Side-chain replacements in a minibinder against a CENP-V/GFA domain-containing protein

The target is a CENP-V/GFA domain-containing protein from leotiomyceta.

Target sequence: MATKAGGCLCGGVRYETWGEPIDKSVCHCPWCKKLSGAVYASQIVVHKDNYRVTKGTPKYFSFEHQGGRYGNWFCETCGSTVGRDASPFPDVRVIKLGTLDNLEDINWAKPQREIYTDARVSWVPSFDYCAQVPQLTTEVGLEREGTKA

Starting binder sequence: GSDFERLARRFKRRAKALYRRLKAEGNEEKERQFLQYFAFYFSILEVAYAEGNEERLRLVTSLLDKLFARFS

Computed backbone of the complex, before any changes:
Amino acid sequence: MATKAGGCLCGGVRYETWGEPIDKSVCHCPWCKKLSGAVYASQIVVHKDNYRVTKGTPKYFSFEHQGGRYGNWFCETCGSTVGRDASPFPDVRVIKLGTLDNLEDINWAKPQREIYTDARVSWVPSFDYCAQVPQLTTEVGLEREGTKA
Amino acid sequence: GSDFERLARRFKRRAKALYRRLKAEGNEEKERQFLQYFAFYFSILEVAYAEGNEERLRLVTSLLDKLFARFS
């Protein structure tokens, strides 16, 4: 599968990704809004072995939440997020679509689901081609599914 | 059913058993973590199946197996 290149605004940090993504999604959670400076984030999730920094050394910021560490790799010169990781999901990397170089790669990454839609900003319409996930499931949902079997 | 329907039922059964064990241990944080992490991967699995995306199904299945091993 063809390699897709991306990087930060100033060109100081570059990456490549390849292979089938694990997920193509829009995230409405508050963290994605804060980290992107946008009212939602558009992203692909890839296996960690399908992502490589090819130039420069991104800086890392992380925070703790409910026993998990959630990280952001960014260019210290221009601020662009060039990747994200999280200790809950150690084998994946998150790529923000706007850091891909080619419009054709961004178009290829058309999202297939929206997550945390309970936090969608009221004036942003839903994408009708996406599955809608209000929030990731709770213990109640899993127990009820298991008992109904 | 389909091979996926059997796979999905197996993952749900495994998740239910593990969740019950974590709940019995009384560690509410670990219990909450498992439900959140399972929900993330399982929702991706469901979409990959709906699309007929066999490669993504294999990738996410592997990640789910690793998740179960972590909480076992």

All structures and binding outcomes here are computational estimates, and none has been measured.

The first mutant is E29→F/K66→L. In the starting binder, E29 of helix 2 hydrogen-bonds to the backbone of target G67, and K66 of helix 3 forms a salt bridge with target D91. In this variant, the predicted hold on the target is weaker. F29 rests against target Q66, L66 only grazes D91, and binder R70 loses its hydrogen bond to the backbone of target P88. Nonpolar contact seems a poor substitute for these polar bonds, and the starting design remains the running best.

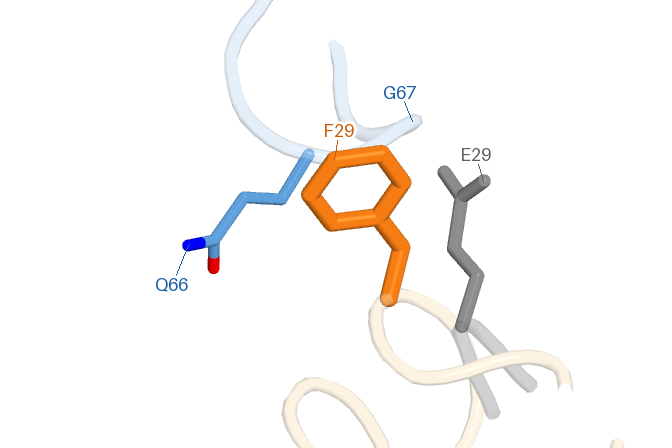
E29→F near target Q66 and G67, with the old side chain gray, the new one orange and target residues blue. Each close-up shows one of several predicted models, with close polar atoms joined by dashes; a bond that most other predictions lack is treated as absent in the text.

E55→H/R56→M alters helix 3. E55 lies against the like-charged target E20, while R56 forms a salt bridge with E20, hydrogen-bonds to target Q112 and the P21 backbone, and contacts target I22 near the positive K24. As a result of the pair, much predicted affinity is lost. No reliable bound arrangement emerges, plausibly because methionine cannot supply arginine's polar bonds, although H55 may contribute.

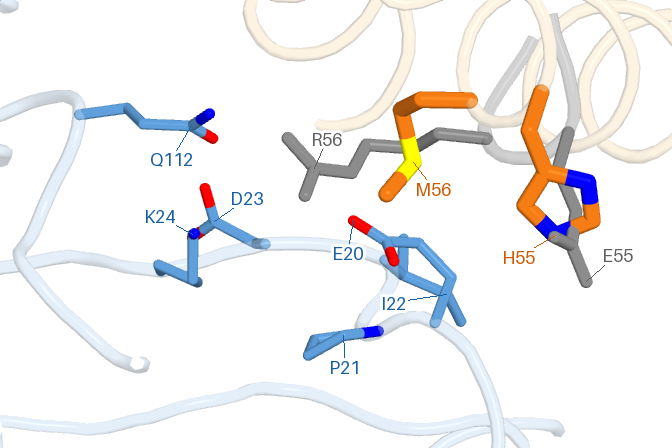
E55→H/R56→M with target E20 through K24 and Q112.

V47→N replaces a helix 2 valine that only brushes target Q112, R113 and A131. This change increases the binder's predicted affinity. N47 settles against R113, and a polar amide probably suits that polar patch better. Elsewhere, binder K12 gains a salt bridge with target E139, and binder A15 moves from target L142 to V140. The mutant becomes the running best.

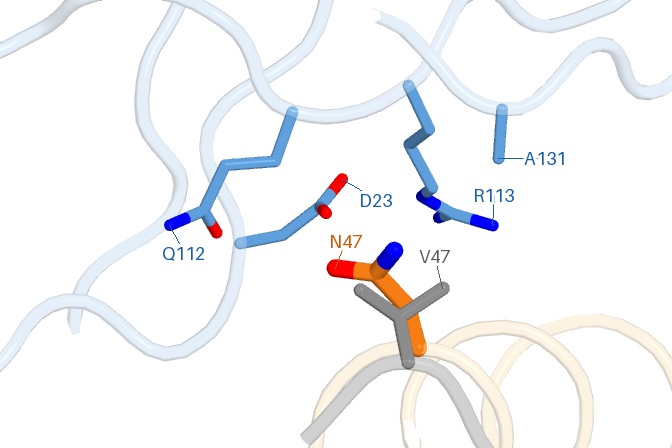
V47→N with target D23, Q112, R113 and A131.

In S43→E/V60→M, the original S43 of helix 2 hydrogen-bonds to target R113, and V60 of helix 3 lightly touches target I22. Relative to the running best, the pair makes a far poorer predicted binder. The complex cannot be modelled with confidence. Although glutamate complements R113 in charge, either larger side chain may crowd the interface.

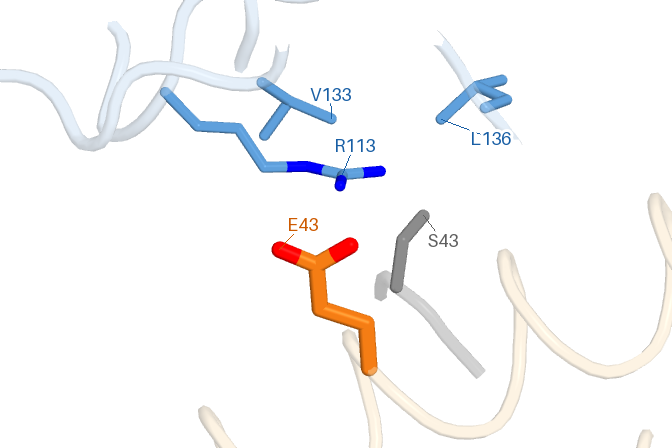
S43→E with target R113, V133 and L136.

Y19→L replaces a helix 1 tyrosine lying against target G141. The binder's modelled hold is essentially unchanged. L19 meets target L142, and binder A39 and F40 gain contact with target L136, perhaps offsetting the loss of the binder's K12 salt bridge. The ring appears dispensable, but the running best keeps Y19.

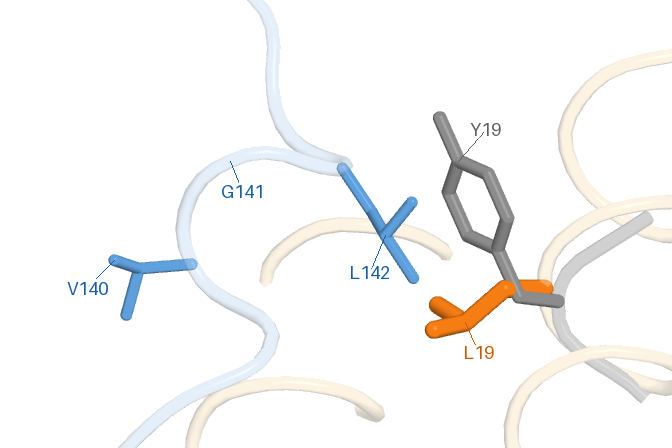
Y19→L with target V140, G141 and L142.

Y41→G removes a helix 2 ring that rests on target F89. As a result, predicted affinity falls sharply. G41 makes no lasting contact, and the binder shifts on the target. Lost aromatic packing is a likely cause, and glycine may also destabilize the helix.

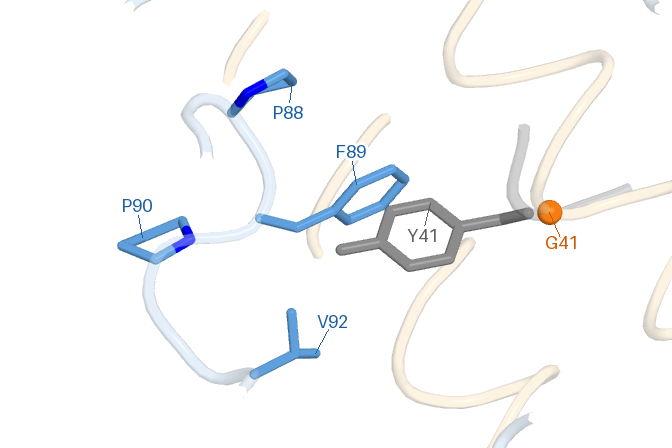
Y41→G with target P88, F89, P90 and V92.

E51→D/L63→V shortens E51 of helix 2, which contacts target Q112, and L63 of helix 3, which contacts target I22 and D91. The change greatly decreases computed affinity. D51 hydrogen-bonds to Q112, but V63 scarcely reaches I22. Reduced packing at position 63 may outweigh the new bond, though the two effects are not separated.

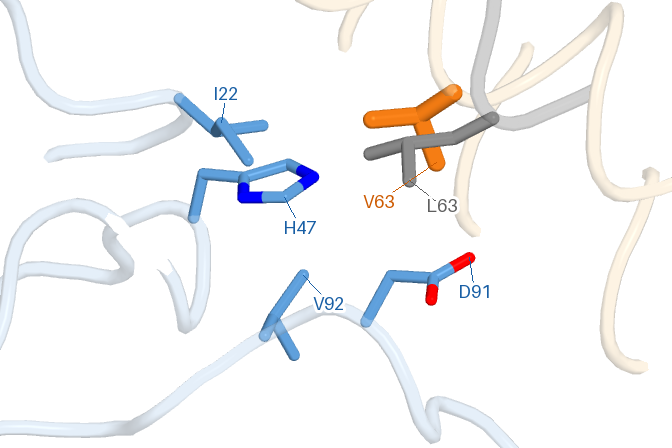
L63→V with target I22, H47, D91 and V92.

Y41→R/K66→V replaces the binder's ring on target F89 and its salt-bridge partner for target D91. Relative to the running best, this is predicted to be a much poorer binder. It has no dependable placement on the target, possibly because aromatic packing and a charge pair are given up together.

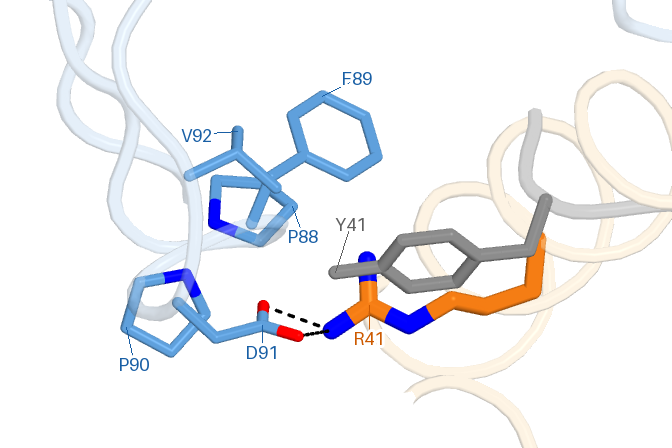
Y41→R with target P88 through V92.

In F40→E/R70→M, the original F40 of helix 2 lies on target F89, and R70 of helix 3 bonds to the backbone of target P88. The variant's predicted hold is far weaker. E40 contacts target F89 and L136, while M70 only skims P88. Placing a carboxylate between hydrophobic residues is probably costly, as may be losing the hydrogen bond.

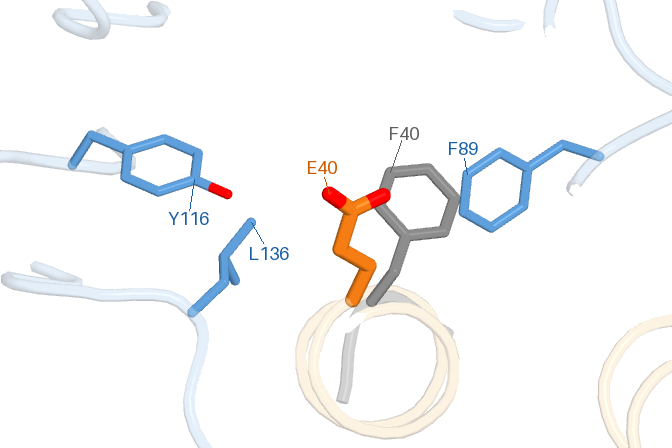
F40→E with target F89, Y116 and L136.

E55→R/L63→A reverses the binder's charge beside target E20 and trims the leucine touching target I22 and D91. As a result, a large loss of affinity is predicted. R55 lies against E20 without forming a salt bridge, and A63 has no stable contact. Together with the V63 mutant, this suggests that position 63 needs bulk, although R55 may also do harm.

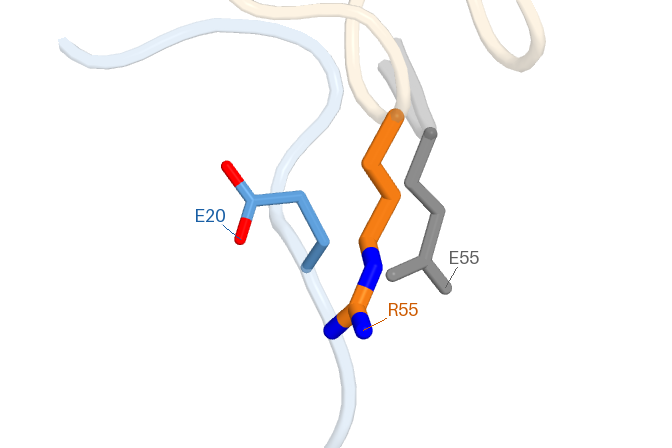
E55→R with target E20.

F38→L replaces a helix 2 ring packed against target T138 and V140. This single change greatly decreases predicted affinity. L38 contacts target L142 instead, and binder K12, A15 and Y19 lose their contacts along target E139 to G141. The larger ring probably fills this site better.

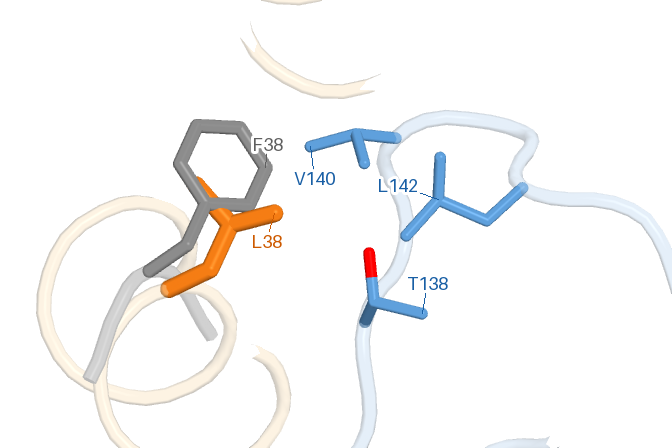
F38→L with target T138, V140 and L142.

A15→E/R56→Y changes a helix 1 alanine touching target V140 and the arginine that links target E20, P21 and Q112. Relative to the running best, the pair yields a far poorer predicted binder. The bound geometry is uncertain, as in the earlier mutant lacking R56. This points to the arginine, though a charge beside V140 could also be unfavorable.

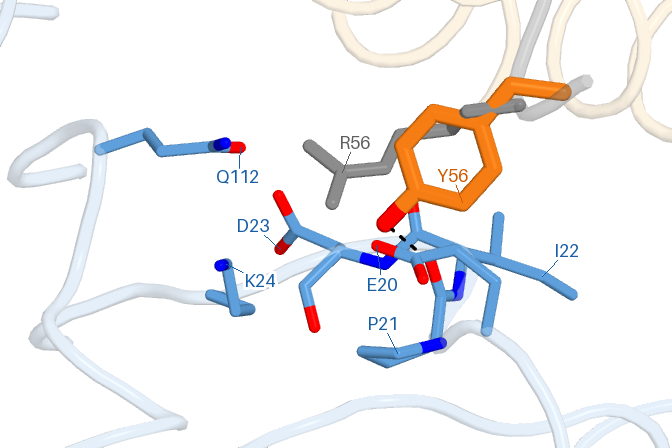
R56→Y with target E20 through K24 and Q112.

Y19→A/R70→K alters the binder residues that meet target G141 and the P88 backbone. In this variant, the computed hold is weaker. A19 makes no persistent contact, and K70 merely brushes target S87. Lysine apparently cannot reproduce arginine's backbone bond, and alanine may be too small where leucine suffices.

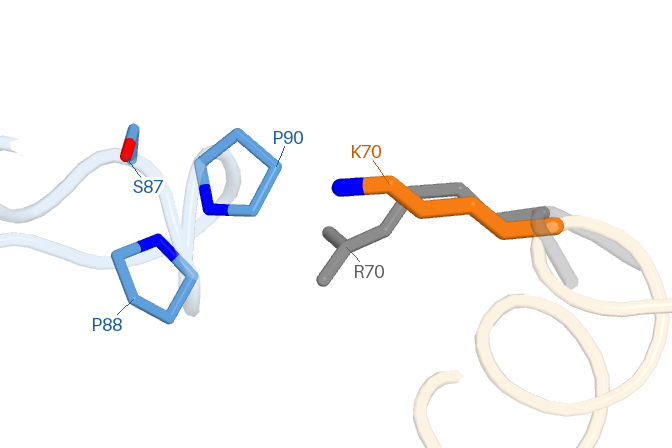
R70→K with target S87, P88 and P90.

Y41→F/E55→R removes the hydroxyl from the binder ring on target F89 and reverses the charge against target E20. As a result, predicted affinity is lost. F41 still rests on F89, while R55 hardly reaches E20. Charge reversal again brings no salt bridge, but the contacts do not establish which replacement is responsible.

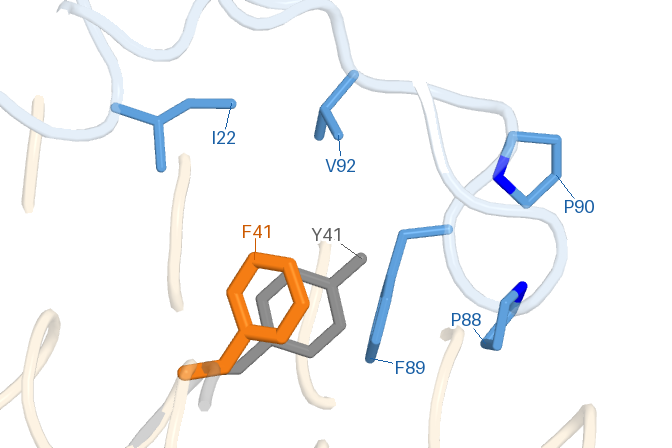
Y41→F with target I22, P88, F89, P90 and V92.

Q36→E/Y49→V changes helix 2, where Q36 hydrogen-bonds to target Y70 and Y49 has no consistent target contact. The pair increases the binder's predicted affinity. E36 only grazes target H65, Q66, Y70 and T137, and V49 stays out of contact. Binder K12 trades its salt bridge for a bond to the backbone of target V140, and binder A15 and K16 meet target L142. The contacts at the replaced positions do not explain the gain. Both replacements enter the running best.

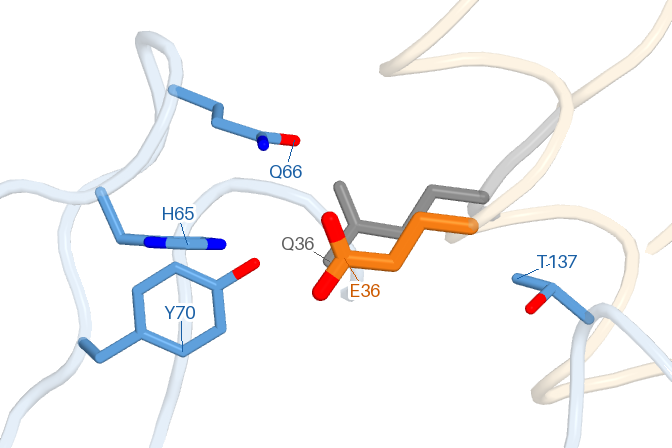
Q36→E with target H65, Q66, Y70 and T137.

S43→T/E51→Q replaces the helix 2 serine bonded to target R113 and the glutamate lying against target Q112. Relative to the running best, this makes a better predicted binder. T43 keeps the R113 bond and adds packing against target L136 and E139, Q51 hydrogen-bonds to Q112, and binder E36 bonds to target Q66. The added methyl group, the neutral amide or both may improve the fit. Both are carried forward.

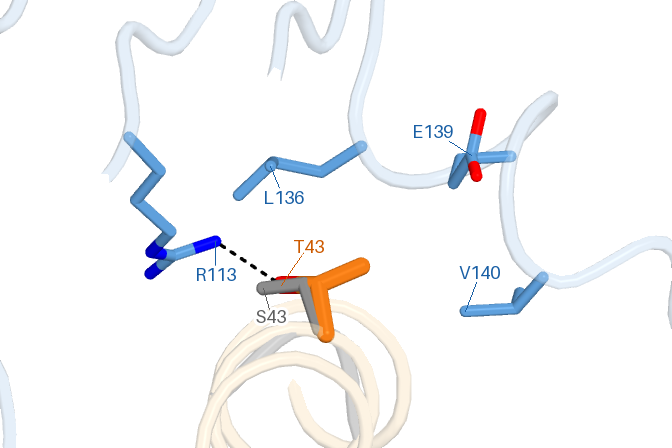
S43→T with target R113, L136, E139 and V140.

In E25→A/R32→K, the original E25 of helix 1 has no regular target contact, and R32 of helix 2 skims target Q66. The variant's predicted hold is about the same. A25 and K32 behave like their predecessors, suggesting that both positions are peripheral, and neither is adopted.

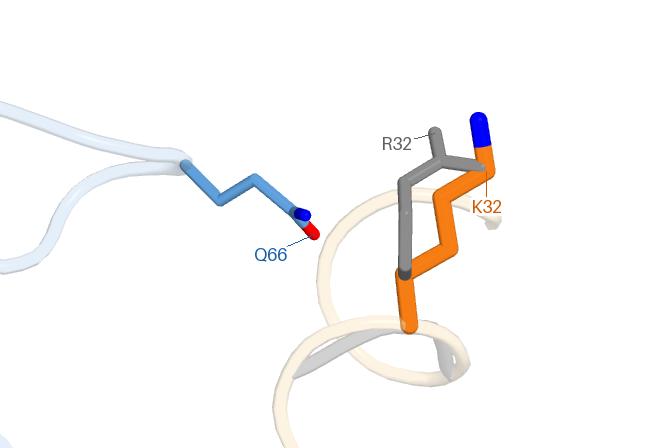
R32→K with target Q66.

K16→R/R32→K changes the helix 1 lysine now only brushing target G141 and L142, along with the arginine near target Q66. As a result, computed affinity is neither appreciably gained nor lost. The same light contacts persist, and binder E36 adds a bond to target H65. Exchanges that preserve charge at the rim seem to matter little, and the running best stands.

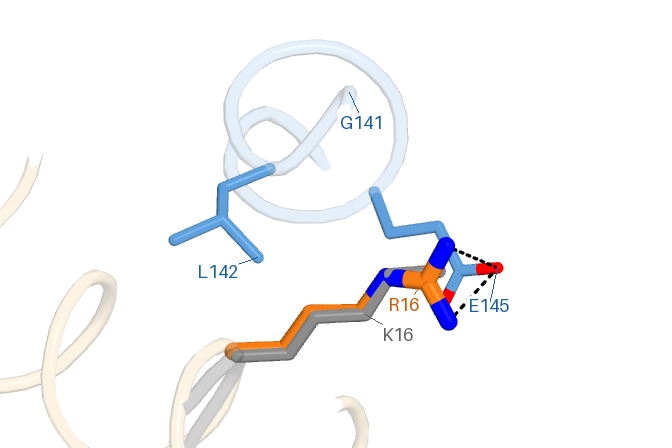
K16→R with target G141, L142 and E145.

R56→K/L63→I alters the helix 3 arginine bonded to target E20, P21 and Q112 and the leucine against target D91. The change greatly decreases predicted affinity. K56 still contacts target E20 and I22 and bonds to Q112, but lacks the salt bridge and the P21 backbone bond. I63 makes only glancing contact with target I22, D91 and V92. Preserving charge and hydrophobicity seems insufficient when side-chain shape changes.

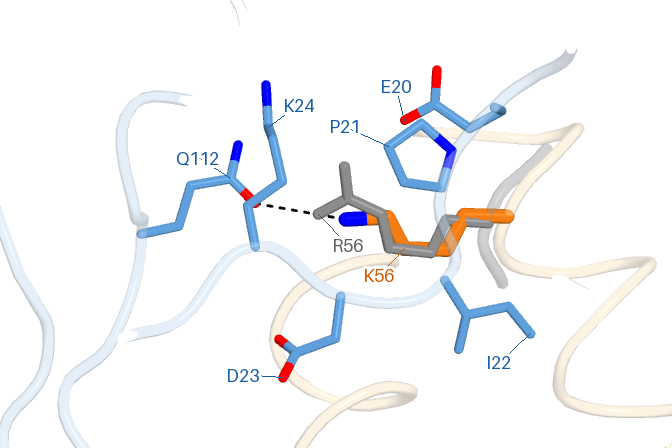
R56→K with target E20 through K24 and Q112.

The best design overall carries Q36→E/S43→T/V47→N/Y49→V/E51→Q. Its interface is modelled with confidence, and it is predicted to bind far better than the starting design.

Final binder sequence: GSDFERLARRFKRRAKALYRRLKAEGNEEKERQFLEYFAFYFTILENAVAQGNEERLRLVTSLLDKLFARFS

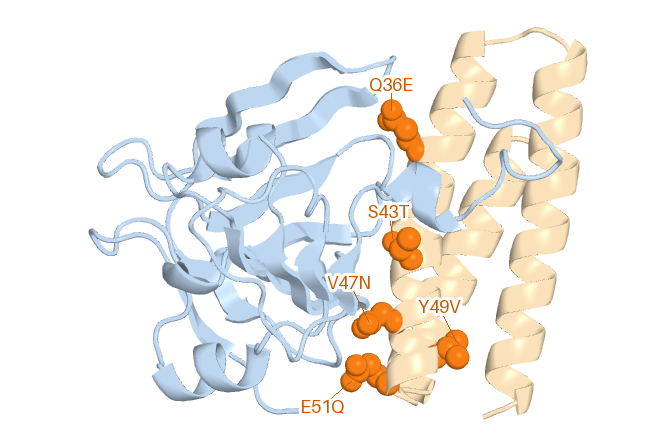
The final complex, with the target pale blue, the binder pale orange and side chains that differ from the start as orange spheres.

The predictions favor a binder with an aromatic face on helix 2, placing Y37, F40 and Y41 against target F89, and F38 against target V140 and L142. Further along, they favor neutral polar side chains, with T43 and N47 at target R113 and Q51 at target Q112. Only N47 is shown to help on its own, since T43 and Q51 come as a pair, as do E36 and V49. On helix 3, they favor R56 for its bonds to target E20, P21 and Q112, L63 and K66 against target D91, and R70 at the backbone of target P88, all inferred from double mutants.

Conservative replacements at binder positions 16 and 32, leucine at 19 and alanine at 25 are predicted to be tolerated. The predictions disfavor removing the rings at 38 or 41 and, on the evidence of paired replacements, placing glutamate at 40 or 43, reversing the charge at 55, shortening L63 or exchanging R56, even for lysine.